Researcher: The target is the UPF0102 protein GX280_00930 from a Lentisphaerota bacterium: MSFFSNARKRHLQLGRRGENLACKLLRAQHYDVLCRNFKVKSGEIDIVARKDAMLIFVEVKSRRHTALRRPSANLSLTQKRRIYRASQRYLREIGNPEVAFRFDLIELLLKRFSAVEIKHWEGHFTSRDLKDPKFKSFDYT

The starting design is a 79-residue minibinder: NPEPEEAIRIVLDKANAVQVAMRNGDVPKKELIELVAQVILFIEDVLDDPELDEESRRELEQLLETFEDYLEAFEESRQ

Backbone model:
């Protein structure tokens, strides 16, 4: 018996259901899902997929939206850096192949009473977006 | 949250609209896949309601299975 789990399972379910649905969505769009929940000390990737000759590192964001809060599809710089670090670890673990790769965001948004949205942002960010503006300016030093 | 009956009506209306879009053939495949996924997400959200009665739960679970089968069909078509 797992009484621990009904309330906790329900609390965690949106994130896990979102990832499961994202995988089904990707497969329906003819991506090959290679790995889920790739985790390292410095970061993690929700889904690693491939389409044609490209690896796609996918973050899945599931959220509820109320009238009191505006939606945002953006990832913080910290989140992007964690995904990037995990992707570089993944590439090393598969032998540092010469392959193109991309960072995608899938957003699953539950709006109250009448609407859901699913957005797939192909190439949501690149390594260029990870540069800290402070490193480009030495004026403050 | 809407009452369970209102939430069910909204889900059924959306599911029917997607099925009509599938039959009409006017919507590109990529958009249909996204619409099917939206219905799945919505059904799953309604199924989280602990006040949902057992008959309605069974009805929505059958609808959920139908829409999941649509996604599998898109995956298998490859064209």
């Amino acid at each position: 018996m797992s009484f621990f789990s009904n309330a906790r399972k329900r609390h965690l379910q949106l994130g896990r259901r979102g990832e499961n649905l994202a995988c089904k969505l990707l497969r329906a769009q003819h991506y090959d899902v290679l790995c889920r929940n790739f985790k390292v000390k410095s970061g993690e990737i929700d889904i690693v997929a491939r389409k044609d000759a490209m690896l796609i590192f996918v973050e899945v964001k599931s959220r509820r939206h109320t009238a009191l809060r505006r939606p945002s599809a953006n990832l913080s710089l910290t989140q992007k850096r964690r995904i990037y670090r995990a992707s570089q670890r993944y590439l090393r673990e598969i032998g540092n192949p010469e392959v193109a790769f991309r960072f995608d965001l899938i957003e699953l948004l539950l709006k109250r009473f009448s609407a859901v949205e699913i957005k797939h942002w192909e190439g949501h960010f690149t390594s260029r977006d990870l540069k800290d503006p402070k490193f480009k300016s030495f004026d403050y030093t | 949250n809407p009452e369970p009956e209102e939430a069910i009506r909204i889900v059924l209306d959306k599911a029917n609209a997607v099925q009509v879009a599938m039959r009409n053939g006017d919507v590109p495949k990529k958009e249909l896949i996204e619409l099917v996924a939206q219905v799945i997400l919505f059904i799953e959200d309604v199924l989280d309601d602990p006040e949902l009665d057992e008959e309605s739960r069974r009805e929505l679970e059958q609808l959920l299975e139908t829409f999941e089968d649509y996604l599998e069909a898109f995956e298998e078509s490859r064209q």

How does it sit?

Modeller: All structures and binding effects here come from computation, not measurement. The binder's second helix lays Q38, I40, L41 and F42 across a hydrophobic patch of target residues L21, L108, L110, V116 and I118. Its E44 and D48 form salt bridges with target R17, and D45 with target R64. The third helix lies along target K24, R27 and A28.

Researcher: Which way do L41→F and E44→Q together shift affinity?

Modeller: Neither way; predicted affinity is about unchanged. The ring reaches target L14 but gives up I118, while Q44 stays against target R17 without the salt bridge. The starting design remains the parent, which only an improved mutant replaces.

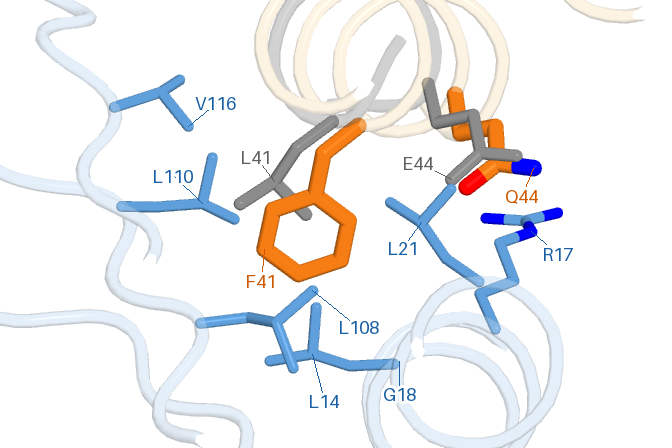
L41→F and E44→Q, with old side chains gray, new ones orange, and target residues including L14, R17 and L21 blue. Dashes in these pictures mark polar contacts in a single prediction; the text goes by what most predictions agree on, which may be fewer bonds.

Researcher: The P2→A mutant and the parent bind about equally: true or false?

Modeller: True, as modelled. This loop position loses its contact with target F113, and binder E44 loses its salt bridge, at no apparent cost.

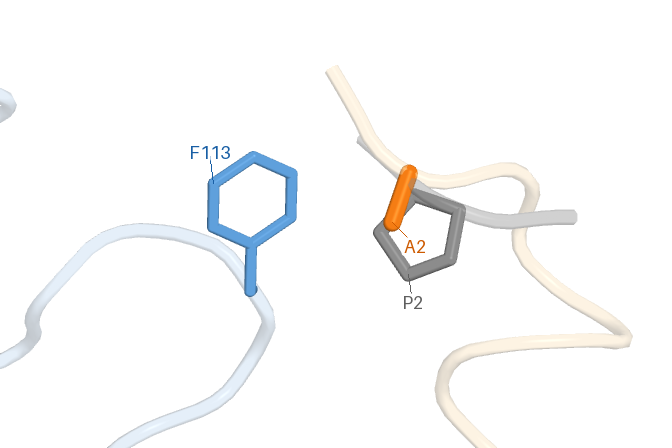
P2→A beside target F113.

Researcher: Does E75→A weaken binding?

Modeller: No, binding is predicted to strengthen. Both side chains rest against target R27 from the third helix, and binder I33 loses target Q29, so the contacts don't explain the gain. Perhaps an acid that forms no salt bridge here is costly to shield from water. This mutant becomes the parent.

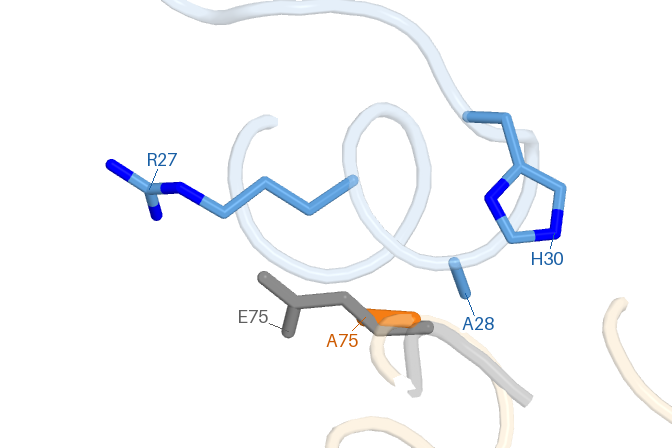
E75→A near target R27, A28 and H30.

Researcher: Where does D45→Y take affinity?

Modeller: It likely stays level. Tyrosine keeps the contact with target L110, though the salt bridges from binder 45 to target R64 and binder 44 to target R17 disappear.

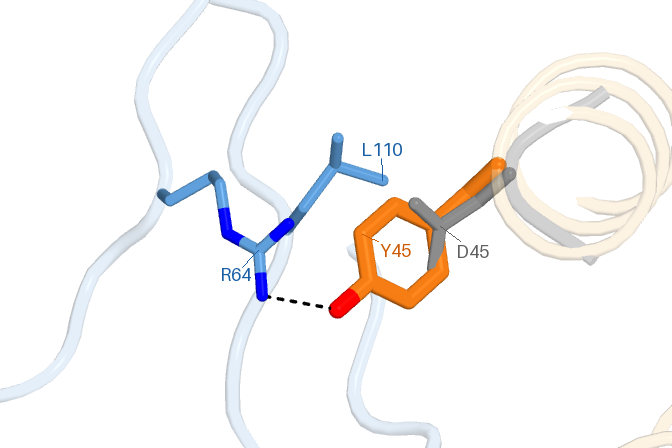
D45→Y with target R64 and L110.

Researcher: Is a mutant with E44→K and A75→K on a par with the parent?

Modeller: No, it is predicted to bind far worse. K44 loses the bridge to target R17 and sits near the positive target K24, while K75 lies against target R27. Binder L41 and F42 lose target L110 and S114 respectively, though new contacts form elsewhere. Charge repulsion is plausible, but neither lysine can be blamed alone.

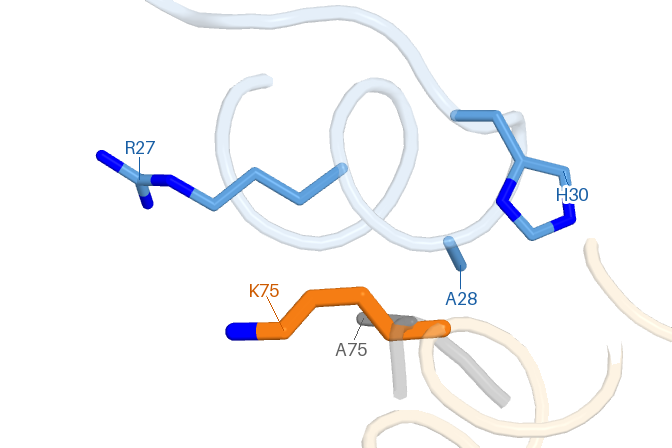
A75→K near target R27, A28 and H30.

Researcher: Do K14→R and D45→G make a weaker binder?

Modeller: No, computed binding holds. From the first helix, R14 gains a hydrogen bond to the backbone of target S114. G45 replaces the salt bridge to target R64 with a backbone hydrogen bond, and binder E44 loses its bridge. Gains and losses may cancel.

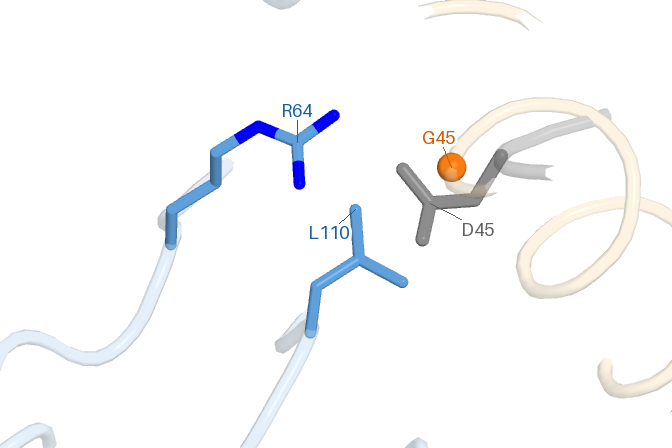
D45→G with target R64 and L110.

Researcher: Which way does E44→Q alone move affinity?

Modeller: Neither way, in the prediction. Glutamine still lies against target R17, suggesting that the negative charge is dispensable. The parent keeps E44.

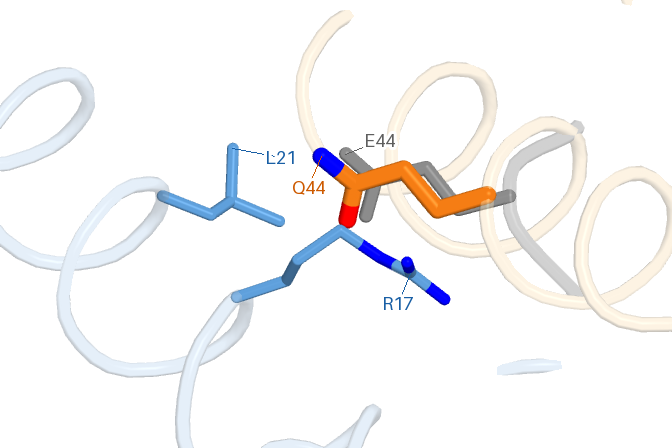
E44→Q beside target R17 and L21.

Researcher: With N1→D and D48→A, binding roughly matches the parent's: true or false?

Modeller: Predicted to be true. D1 gives the previously unengaged terminus a salt bridge to target R112. A48 surrenders the bridge to target R17 and only grazes that residue and target R10.

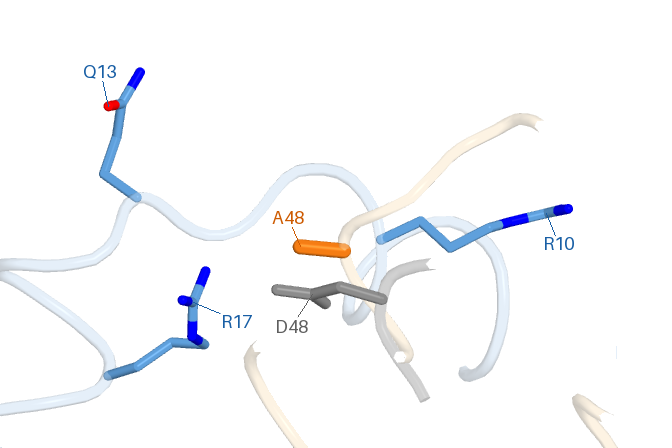
D48→A near target R10, Q13 and R17.

Researcher: Does A75→D weaken binding?

Modeller: Yes, weaker binding is expected, even though binder R78 gains a salt bridge to target D32. Like the original glutamate, aspartate touches target R27 without bridging to it, which supports the inference that an acid suits this position poorly.

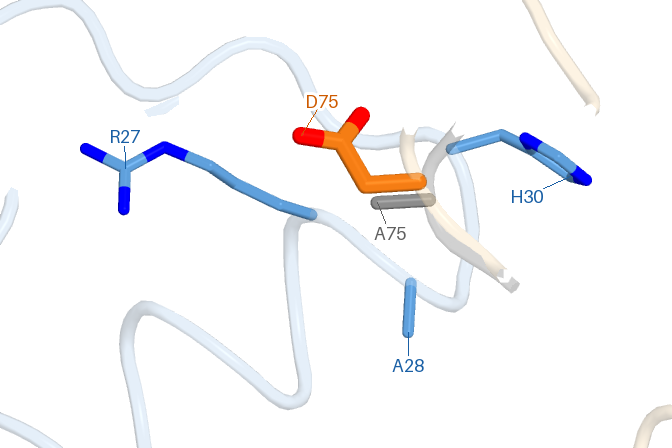
A75→D near target R27, A28 and H30.

Researcher: In which direction does L41→F alone shift affinity?

Modeller: Likely neither. Phenylalanine keeps leucine's contacts and adds target L14, R17 and G18, while binder E44 loses its salt bridge. Leucine may already cover this patch adequately.

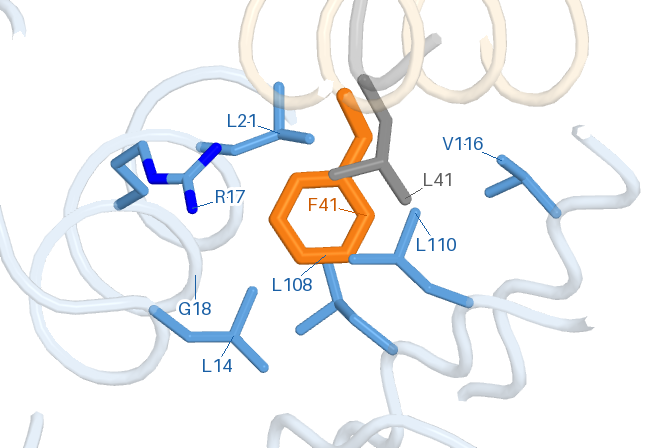
L41→F among target residues including L14, L21, L108 and L110.

Researcher: Does the Q79→H mutant bind about as well as the parent?

Modeller: Yes, by prediction. The terminal glutamine only brushes target H30, and histidine finds no lasting contact, so little seems at stake.

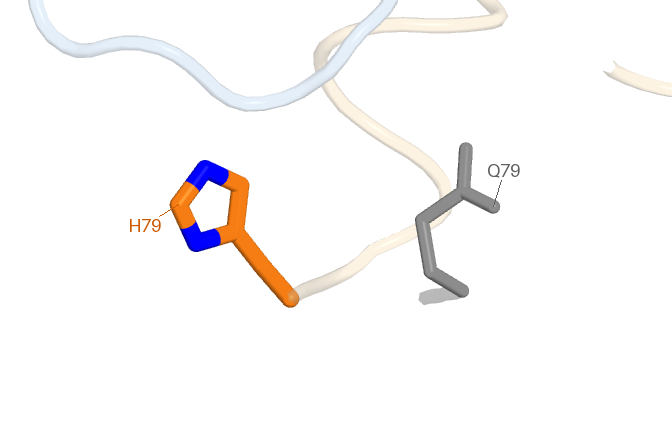
Q79→H, with the old binder overlaid on the new pose and no target residue close enough to draw.

Researcher: Is Q38→L a weaker binder?

Modeller: No, modelled binding is about the same. Leucine keeps the contacts with target strand residues V116 and I118 and adds E117, without evident benefit.

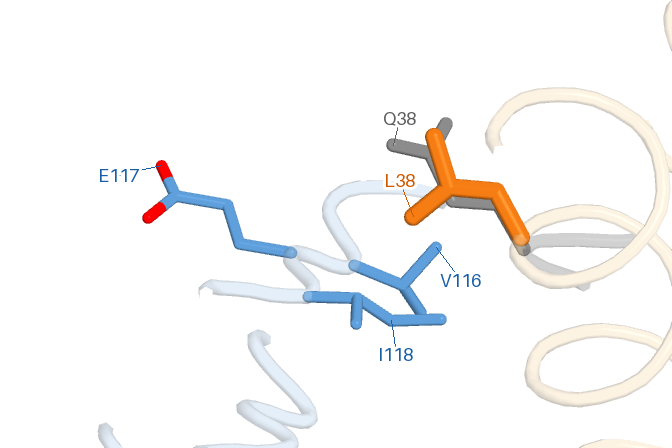
Q38→L with target V116, E117 and I118.

Researcher: Do F74→W and S77→H move affinity up or down?

Modeller: It is expected to stay put. The larger ring still meets target A28, which binder L71 now touches too. Position 77 exchanges a backbone hydrogen bond to target H30 for a glancing contact.

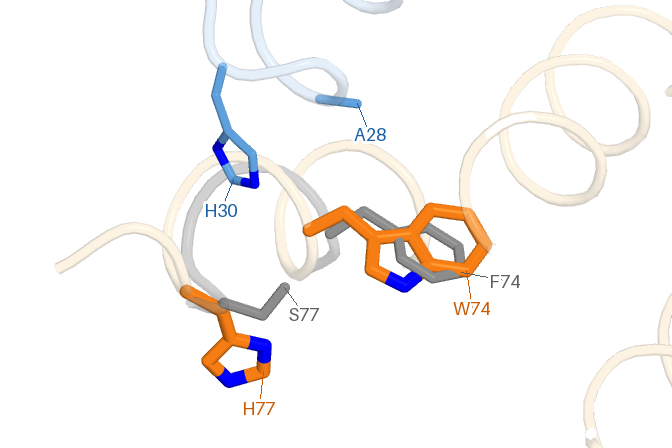
F74→W and S77→H near target A28 and H30.

Researcher: A mutant with E34→F and E44→Q binds about like the parent: true or false?

Modeller: False; it is predicted to bind better. E34, on the second helix, hardly reaches target Q29, whereas F34 settles against target L25, Q29, I118 and H120. Binder Q38 also gains a hydrogen bond to the backbone of target I118. Q44 touches target R17 without a salt bridge, and since that change alone is neutral, the ring probably supplies the gain by covering nonpolar surface. Both changes enter the parent.

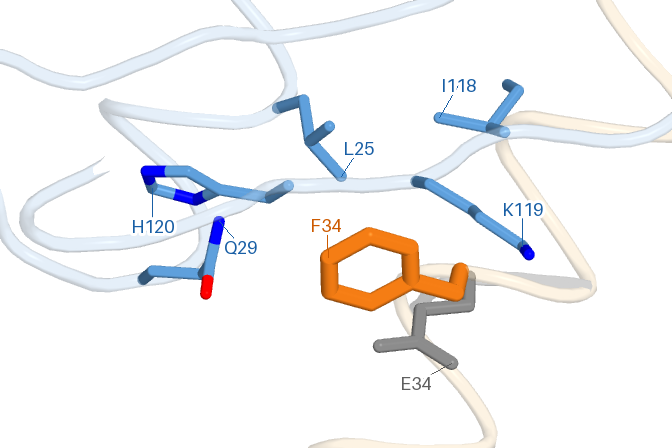
E34→F with target L25, Q29, I118, K119 and H120.

Researcher: Does F74→M weaken binding?

Modeller: No, predicted binding is unchanged. Methionine only skims target A28 and H30, so the ring's firmer contact with A28 appears to contribute little.

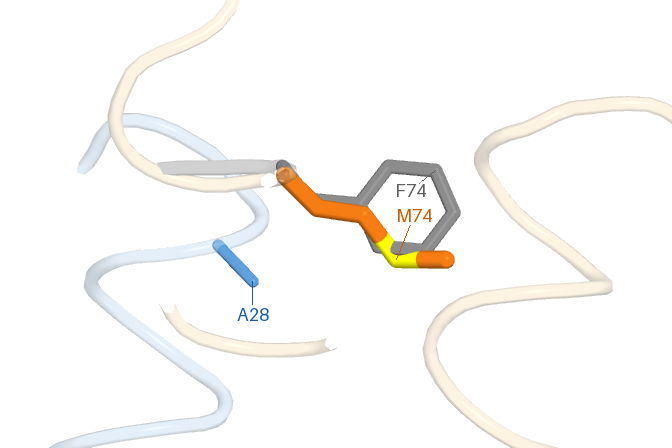
F74→M beside target A28.

Researcher: Which way does affinity go with F42→A and D45→F?

Modeller: Neither way, as computed. A42 keeps target V116 but loses S114. F45 gives up the bridge to target R64, keeps L110 and reaches L14. The new ring may compensate for the one removed.

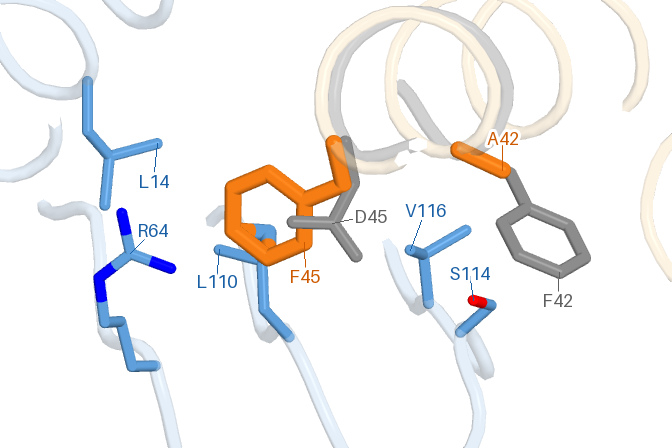
F42→A and D45→F with target L14, R64, L110, S114 and V116.

Researcher: Do F34→H and A75→V leave binding about equal to the parent's?

Modeller: No, it is predicted to be worse. H34 retains target L25 and I118 but loses Q29 and H120. Target I118 also loses its hydrogen bond from binder Q38 and its contact with binder L41. V75 touches target A28 as well as R27. The smaller, more polar ring is a plausible cause, but valine's share cannot be separated.

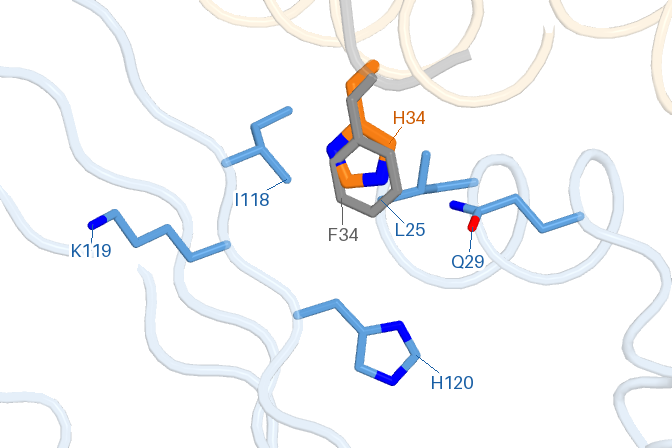
F34→H with target L25, Q29, I118, K119 and H120.

Researcher: Which design comes out best overall?

Modeller: The one carrying E34→F, E44→Q and E75→A, which has a confidently modelled interface and is predicted to bind far better than the start: NPEPEEAIRIVLDKANAVQVAMRNGDVPKKELIFLVAQVILFIQDVLDDPELDEESRRELEQLLETFEDYLEAFAESRQ

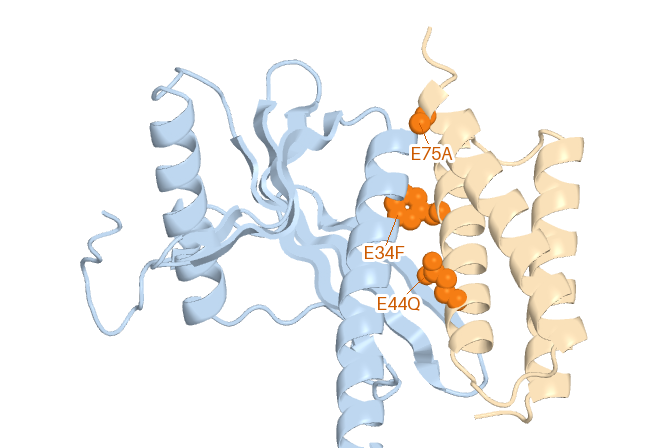
The final complex, with the target pale blue, the binder pale orange, and binder F34, Q44 and A75 as orange spheres.

Researcher: What does this target want from a binder?

Modeller: The predictions favor a largely hydrophobic face on the second helix. That means phenylalanine at 34 against target L25, I118 and H120, glutamine or leucine at 38 along the target strand, and leucine or phenylalanine at 41 over target L21, L108 and L110. On the third helix, they favor small, neutral alanine at 75, beside target R27.

Binder position 44 accepts glutamate or glutamine, 45 tolerates varied side chains, and the changes at 74 and the termini bring no predicted gain. Avoid acids at 75, lysines together at 44 and 75 facing the target's basic helix, and histidine at 34 combined with valine at 75.